Q: The target is the bacterial protein ApaG: MSSSDSDKPSTVPDAMAIHVRPEYAAEHSDPAAWRYVFVYHITIENVGTETAQLFWRHWLIHDPVAGDQEVEGAGVVGQSPVLRPGDSHRYNSFCVLRGPTGHMEGFYHFRRQDGSVFRASIPRFHFNAPPEAVGMLFN

The starting binder is a nanobody, numbered sequentially along its chain: QVQLVETGGGLVQPGGSLRLSCTASGFDFILYDMTWYRQAPGKQRELVAVIGPFGLNANYTDSVRGRFTISRDNTKNMVYLQMNSLKPEDTAVYYCNVDGRGSWGQGTQVTVSS

Structure prediction before any mutation:
Amino acid sequence: MSSSDSDKPSTVPDAMAIHVRPEYAAEHSDPAAWRYVFVYHITIENVGTETAQLFWRHWLIHDPVAGDQEVEGAGVVGQSPVLRPGDSHRYNSFCVLRGPTGHMEGFYHFRRQDGSVFRASIPRFHFNAPPEAVGMLFN
Amino acid sequence: QVQLVETGGGLVQPGGSLRLSCTASGFDFILYDMTWYRQAPGKQRELVAVIGPFGLNANYTDSVRGRFTISRDNTKNMVYLQMNSLKPEDTAVYYCNVDGRGSWGQGTQVTVSS
Repeated sequence: MSSSDSDKPSTVPDAMAIHVRPEYAAEHSDPAAWRYVFVYHITIENVGTETAQLFWRHWLIHDPVAGDQEVEGAGVVGQSPVLRPGDSHRYNSFCVLRGPTGHMEGFYHFRRQDGSVFRASIPRFHFNAPPEAVGMLFN
Repeated sequence: QVQLVETGGGLVQPGGSLRLSCTASGFDFILYDMTWYRQAPGKQRELVAVIGPFGLNANYTDSVRGRFTISRDNTKNMVYLQMNSLKPEDTAVYYCNVDGRGSWGQGTQVTVSS
């Protein structure tokens, strides 16, 4: 156990690089029933200098039809990855909206080996159903 | 008012199988990941399995991987846990939960004993 603790707990969001690729899941969607399903693919890379474990997620979801939702819980899809500098963790998950557009954003919470915690911001990303799905609602 | 009702527990011999069910109400079920947790006597509640919408994104704690299968039926607002190859270590009260929410049902007791 190292006694060097010069990096006190901080909220520096750029210690983790978070990349999100959302896409519309037409096969699971039903616009006539106000159901728009999106998959989002996430890559979390430790671009910092310290090992940390993802242990909590917090999502803010904006659905202009259904209103705002908050979702939070332990880990991501049942996992709490330990990321050494340079390590990446990839996963995907789904978001169901009542409208054809919306967005998500939030935070991952990480714990360092010394027990200190920090948050990594998940930048807002947008969901957009393709024009043909929206056009079907017009008809 | 989130309500979760677990059923399907019971007494089973090692190597046996059980299927747990959870009926969920009071929220828009399709929007949430659903989880199973368990709590053995004197131990903390632990995650067992998680499933996303439509059953496309299931995951498990290492001790049950390959033996347990989580599934859901969004038309009935139900979550299932198929438990095969049961071991005495699986003895616990099993709870379903809306991922990250603080509402818990009564749970269902699973006892694996000869």

Where do they meet?

A: Mostly on the target's strands, where Val71, Phe94 and Val96 offer nonpolar surface, as does Val77 in a loop. Target Arg57, Arg98, Glu70 and Glu72 supply charges. All structures and binding changes here are computed predictions, not measurements.

Q: In the binder, phenylalanine 54 to leucine: good idea or bad idea for binding?

A: Good idea; predicted affinity rises, and this becomes the working design. Both side chains rest against target Val37 and Val96 from CDR2. Leucine may fit more comfortably, but the unchanged contacts don't explain the gain.

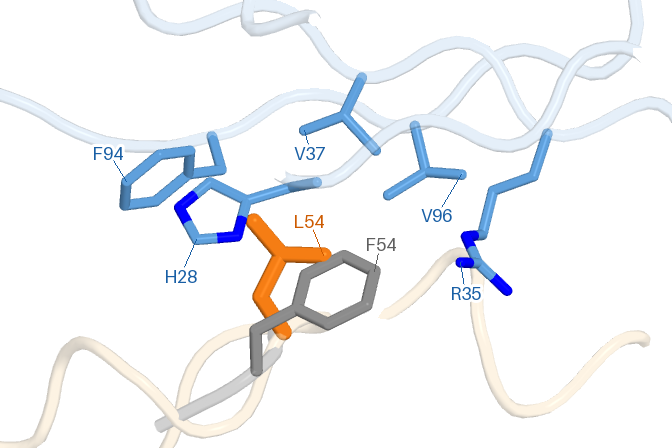
Phenylalanine 54 to leucine, with the old side chain gray, the new orange, and target residues including Val37 and Val96 blue. Only one of the repeated predictions is pictured each time, with dashes for its possible hydrogen bonds; the text counts only contacts that most of the models share.

Q: What would you expect from aspartate 99 to phenylalanine?

A: Expect much weaker binding. Aspartate in CDR3 forms a salt bridge with target Arg57, which phenylalanine cannot do. That may be why the variant has no reliable placement on the target. Aspartate stays.

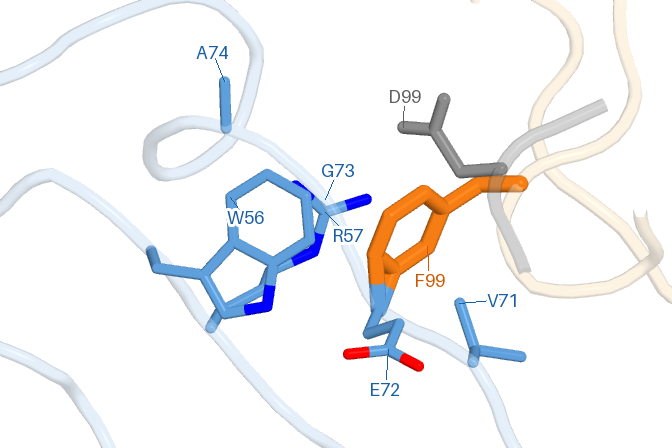
Aspartate 99 to phenylalanine, with target Arg57, Glu72 and Gly73.

Q: Tighter or looser after leucine 31 to isoleucine and asparagine 59 to leucine?

A: Far looser, by prediction, with no convincing bound arrangement, so neither is kept. Binder Leu31 touches target Val96, and binder Asn59 hydrogen-bonds to the backbone of target Val77. A leucine side chain cannot make that bond, though either mutation could be responsible.

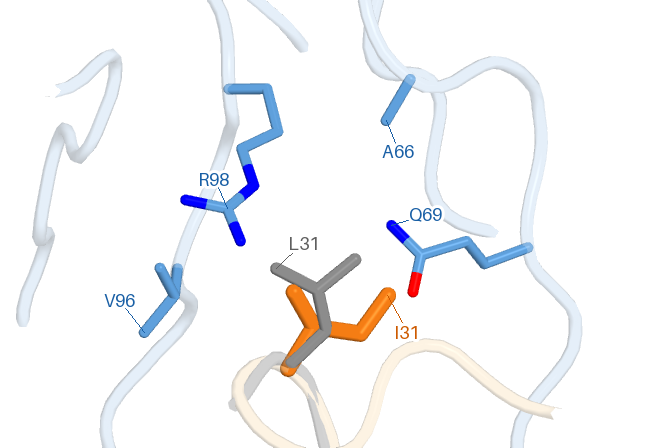
Leucine 31 to isoleucine, overlaid on the earlier pose, with target Gln69, Val96 and Arg98.

Q: Is binding lower or higher after aspartate 28 to asparagine, proline 53 to alanine and asparagine 59 to tryptophan?

A: Much lower in the prediction, so the working design stands. The trial removes the charge that pairs with target Arg98, the proline ring against target Val96 and the amide bonded to target Val77. The new geometry is too uncertain to interpret.

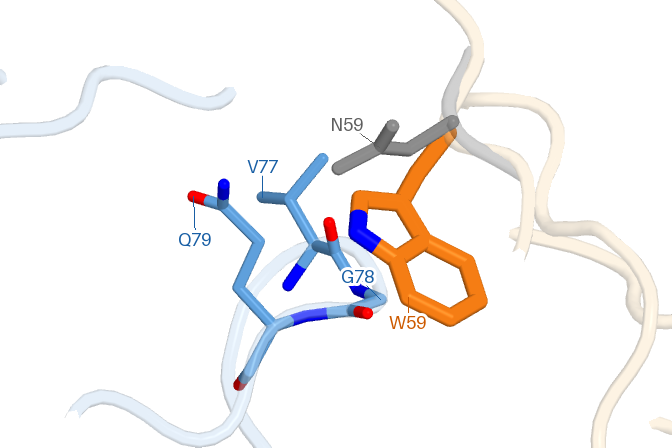
Asparagine 59 to tryptophan, overlaid on the earlier pose, with target Val77, Gly78 and Gln79.

Q: Isoleucine 30 to glutamine with proline 53 to glutamine: good idea or bad?

A: Bad; predicted binding drops sharply, and both are discarded. Binder Ile30 only grazes target Arg35, Val96 and Arg98, while binder Pro53 sits against that valine. Polar, flexible glutamines may suit this patch poorly, but there is no dependable complex to inspect.

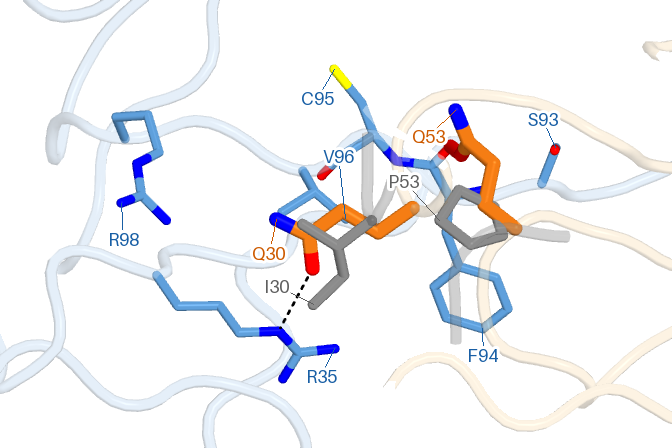
Proline 53 to glutamine and isoleucine 30 to glutamine, with target Arg35, Val96 and Arg98.

Q: What would you expect from leucine 31 to threonine, aspartate 99 to glutamate and glycine 100 to isoleucine?

A: Expect much stronger binding; all three enter the working design. Binder Thr31 still meets target Val96, and binder Ile100 merely brushes target Glu70. Binder Glu99 keeps the bridge to target Arg57, lies against target Glu72 and Gly73, and shares a backbone hydrogen bond with that glutamate.

Elsewhere, binder Ile30 gains target Arg98, binder Pro53 gains target Phe94, and binder Leu54 trades target Val37 for Arg35. No single mutation can take the credit.

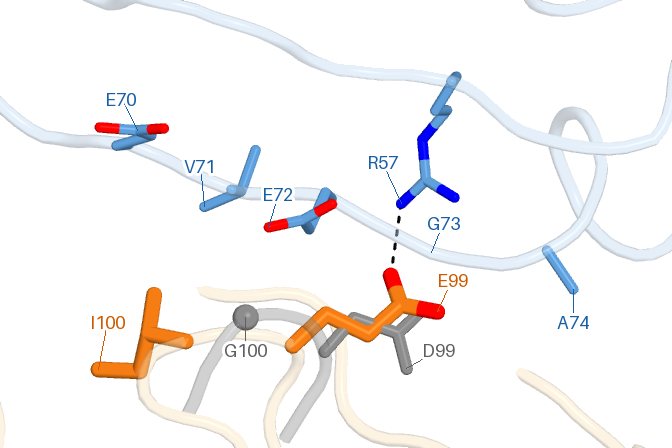
Aspartate 99 to glutamate and glycine 100 to isoleucine, with target Arg57, Glu70 and Glu72.

Q: Tighter or looser after aspartate 28 to glutamine?

A: Looser, as modelled, so aspartate stays in CDR1. Its salt bridge to target Arg98 disappears, glutamine finds no lasting partner, and binder Ile30 loses that arginine too. The charge probably holds this corner together.

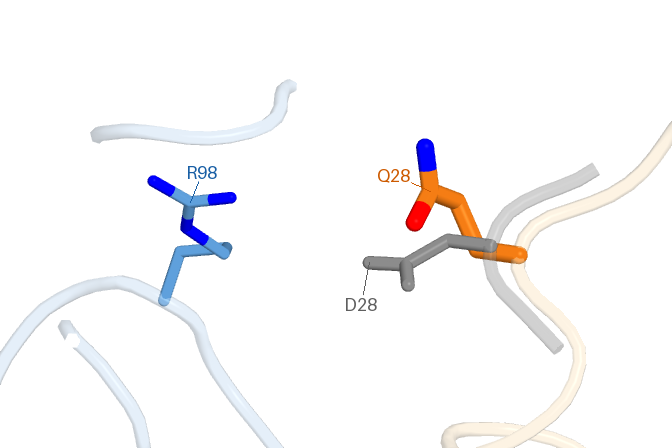
Aspartate 28 to glutamine, with target Arg98.

Q: Is binding lower or higher after glutamate 99 to tyrosine?

A: Predicted to be far lower, so glutamate remains. Tyrosine still lies against target Glu72 and Gly73, but loses the backbone hydrogen bond and the bridge to target Arg57. As with phenylalanine, a ring seems a poor substitute for an acid here.

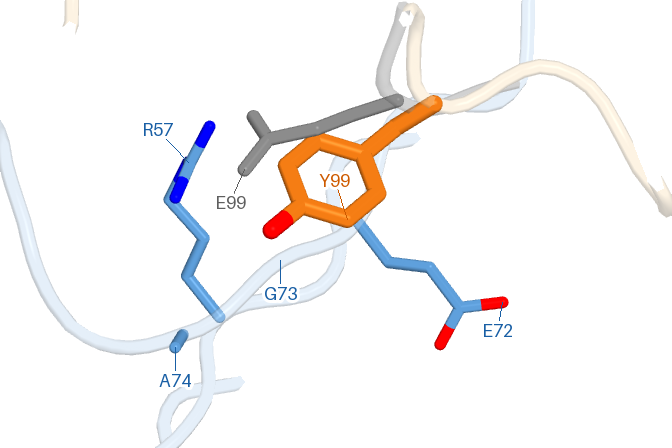
Glutamate 99 to tyrosine, with target Arg57, Glu72 and Gly73.

Q: Is asparagine 57 to valine a good idea or a bad one?

A: Bad; computed binding drops, and asparagine is retained. Valine preserves this CDR2 position's contact with target Phe94 and adds target Val77, so the contacts leave the loss unexplained.

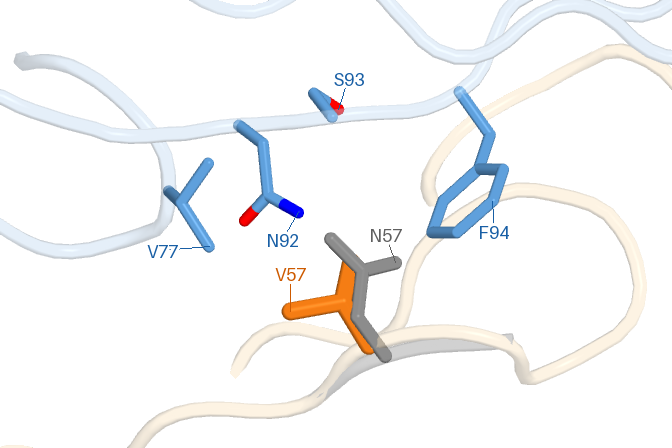
Asparagine 57 to valine, with target Val77, Asn92 and Phe94.

Q: What would you expect from aspartate 28 to glutamine, valine 50 to serine and leucine 56 to methionine?

A: Expect far weaker binding, with no trustworthy pose; none carries forward. Removing the acid facing target Arg98 is already unfavorable alone. Disturbing binder Val50 against target Val77, and binder Leu56 against target His28 and Phe94, may add to the cost.

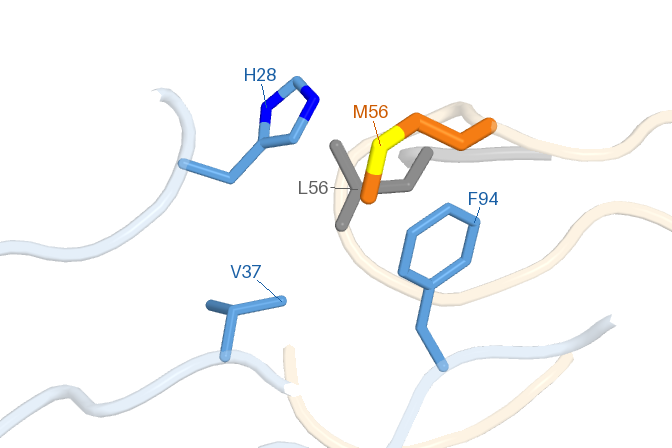
Leucine 56 to methionine, with target His28, Val37 and Phe94.

Q: Tighter or looser after threonine 31 to phenylalanine and tyrosine 32 to glutamine?

A: Looser in the prediction, so both are dropped. Phenylalanine reaches target Arg35 and Arg98 as well as Val96, while glutamine swaps tyrosine's packing against target Val71 for a hydrogen bond to target Gln69. Binder Ile30 and Leu54 lose target Arg98 and Val96 respectively, perhaps crowded out by the new ring.

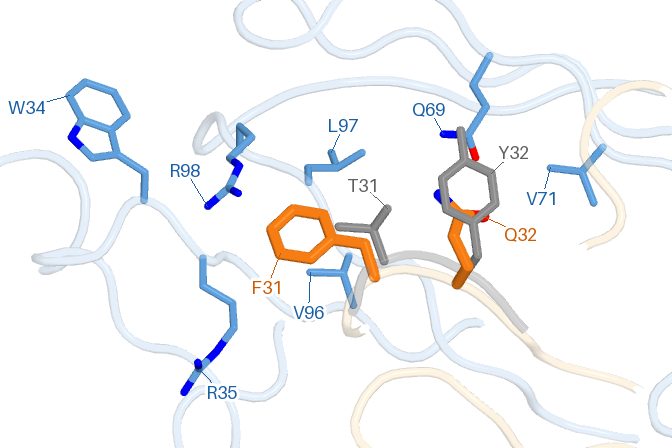
Threonine 31 to phenylalanine and tyrosine 32 to glutamine, with target Gln69, Val71, Val96 and Arg98.

Q: Is binding lower or higher after glutamate 99 to aspartate?

A: Neither; it is predicted to be essentially the same, and glutamate stays. Aspartate loses target Gly73 but retains the bridge to target Arg57 and the backbone bond to target Glu72. Charge apparently matters more than length.

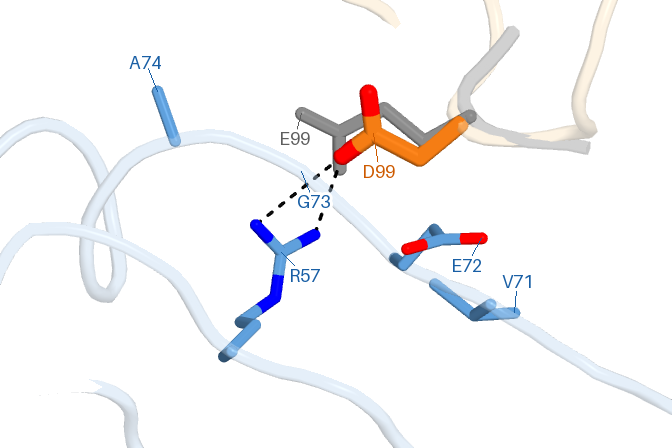
Glutamate 99 to aspartate, with target Arg57, Glu72 and Gly73.

Q: Threonine 31 to leucine, asparagine 57 to aspartate and glutamate 99 to aspartate: good idea or bad?

A: Bad; modelled binding falls steeply, leaving the working design unchanged. The mutated positions keep their main partners, and leucine adds target Leu97. However, binder Asp33 loses a salt bridge to target Arg57, and binder Leu54 shifts from target Arg35 and Val96 to His28 and Phe94. Since the mutation at 99 is neutral alone, suspicion falls on the other two or the combination.

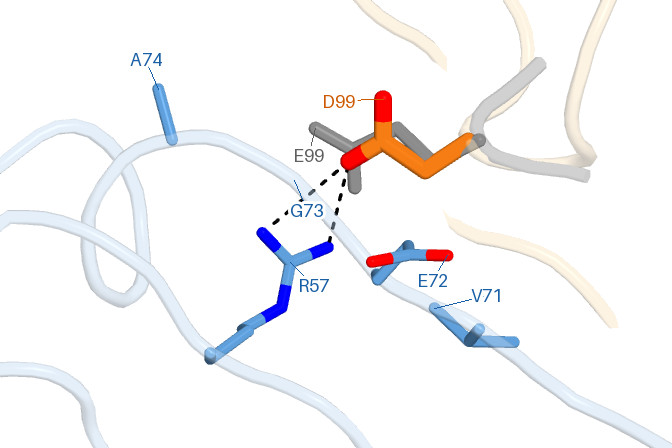
Glutamate 99 to aspartate, with target Arg57, Val71 and Glu72.

Q: What would you expect from asparagine 59 to aspartate?

A: Expect weaker binding, so asparagine remains. Aspartate still touches target Val77 and gains a hydrogen bond to target Gln79, but loses the one to the valine's backbone. That bond probably needs asparagine's amide as a donor.

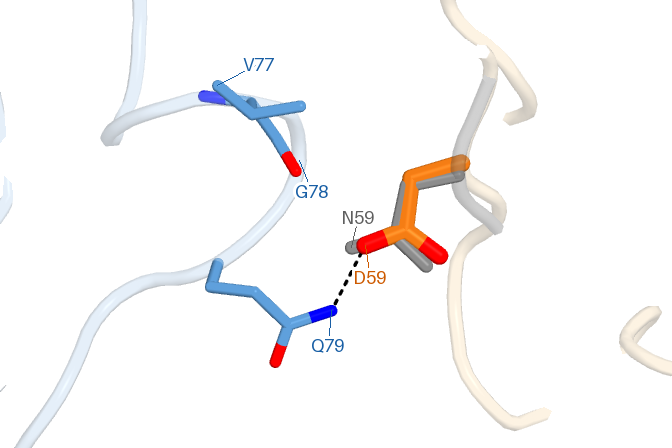
Asparagine 59 to aspartate, with target Val77, Gly78 and Gln79.

Q: Tighter or looser after aspartate 33 to histidine, glutamate 99 to aspartate and isoleucine 100 to glycine?

A: Much looser, by prediction; none is adopted. Histidine exchanges a bridge to target Arg57 for a hydrogen bond to target Ser93. Binder Asp99 keeps only its salt bridge, binder Gly100 skims the surface, and binder Tyr32 and Leu54 lose target Val71 and Arg35 respectively. The cause cannot be pinned on one mutation.

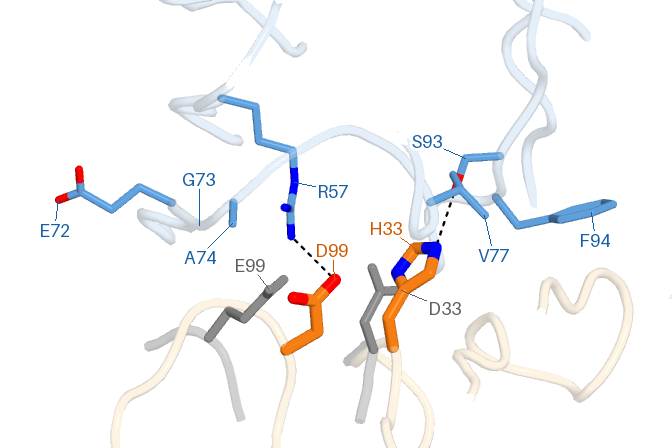
Glutamate 99 to aspartate and aspartate 33 to histidine, with target Arg57, Glu72 and Ser93.

Q: Is binding lower or higher after aspartate 33 to glutamine and glycine 52 to glutamate?

A: Higher, as predicted, and both join the working design. Where glycine has no steady partner, binder Glu52 hydrogen-bonds to target Ser93 and nestles against it and Phe94. This may outweigh the losses: glutamine only grazes target Arg57, giving up the salt bridge, and binder Pro53 and Asn57 leave target Phe94. Neither mutation is tried alone.

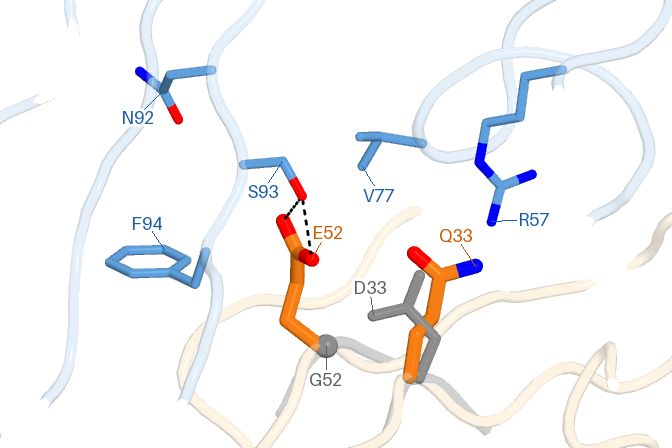
Glycine 52 to glutamate and aspartate 33 to glutamine, with target Arg57, Ser93 and Phe94.

Q: Which design comes out best overall?

A: That working design, with a confidently modelled interface and far better predicted binding than the start: QVQLVETGGGLVQPGGSLRLSCTASGFDFITYQMTWYRQAPGKQRELVAVIEPLGLNANYTDSVRGRFTISRDNTKNMVYLQMNSLKPEDTAVYYCNVEIRGSWGQGTQVTVSS

It carries Thr31, Gln33, Glu52, Leu54, Glu99 and Ile100.

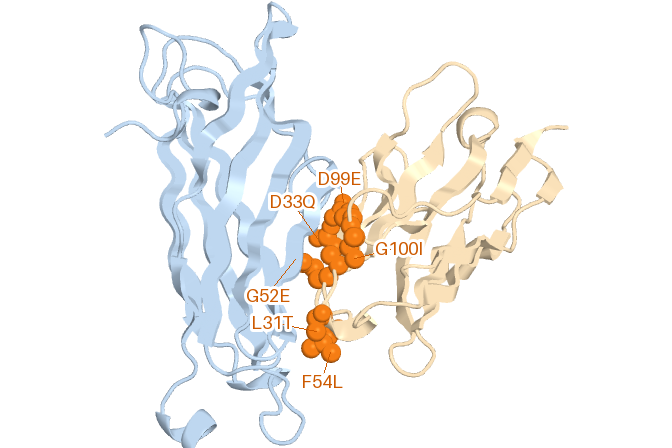
The final complex, with the target pale blue, the binder pale orange and side chains that differ from the start as orange spheres.

Q: So what does this target want from a binder?

A: The predictions favor acids facing its arginines: binder Asp28 for target Arg98, and either glutamate or aspartate at binder position 99 for target Arg57. They also favor binder Asn59 for bonding to target Val77's backbone, leucine over phenylalanine at 54, and Glu52 together with Gln33.

Binder Thr31, Tyr32, Val50, Pro53 and Leu56 cover the nonpolar surface, though their individual worth is untested. The predictions discourage aromatics at binder position 99, removing the charge at 28, valine at 57 and replacing the amide at 59. Extra contacts alone do not promise better predicted binding.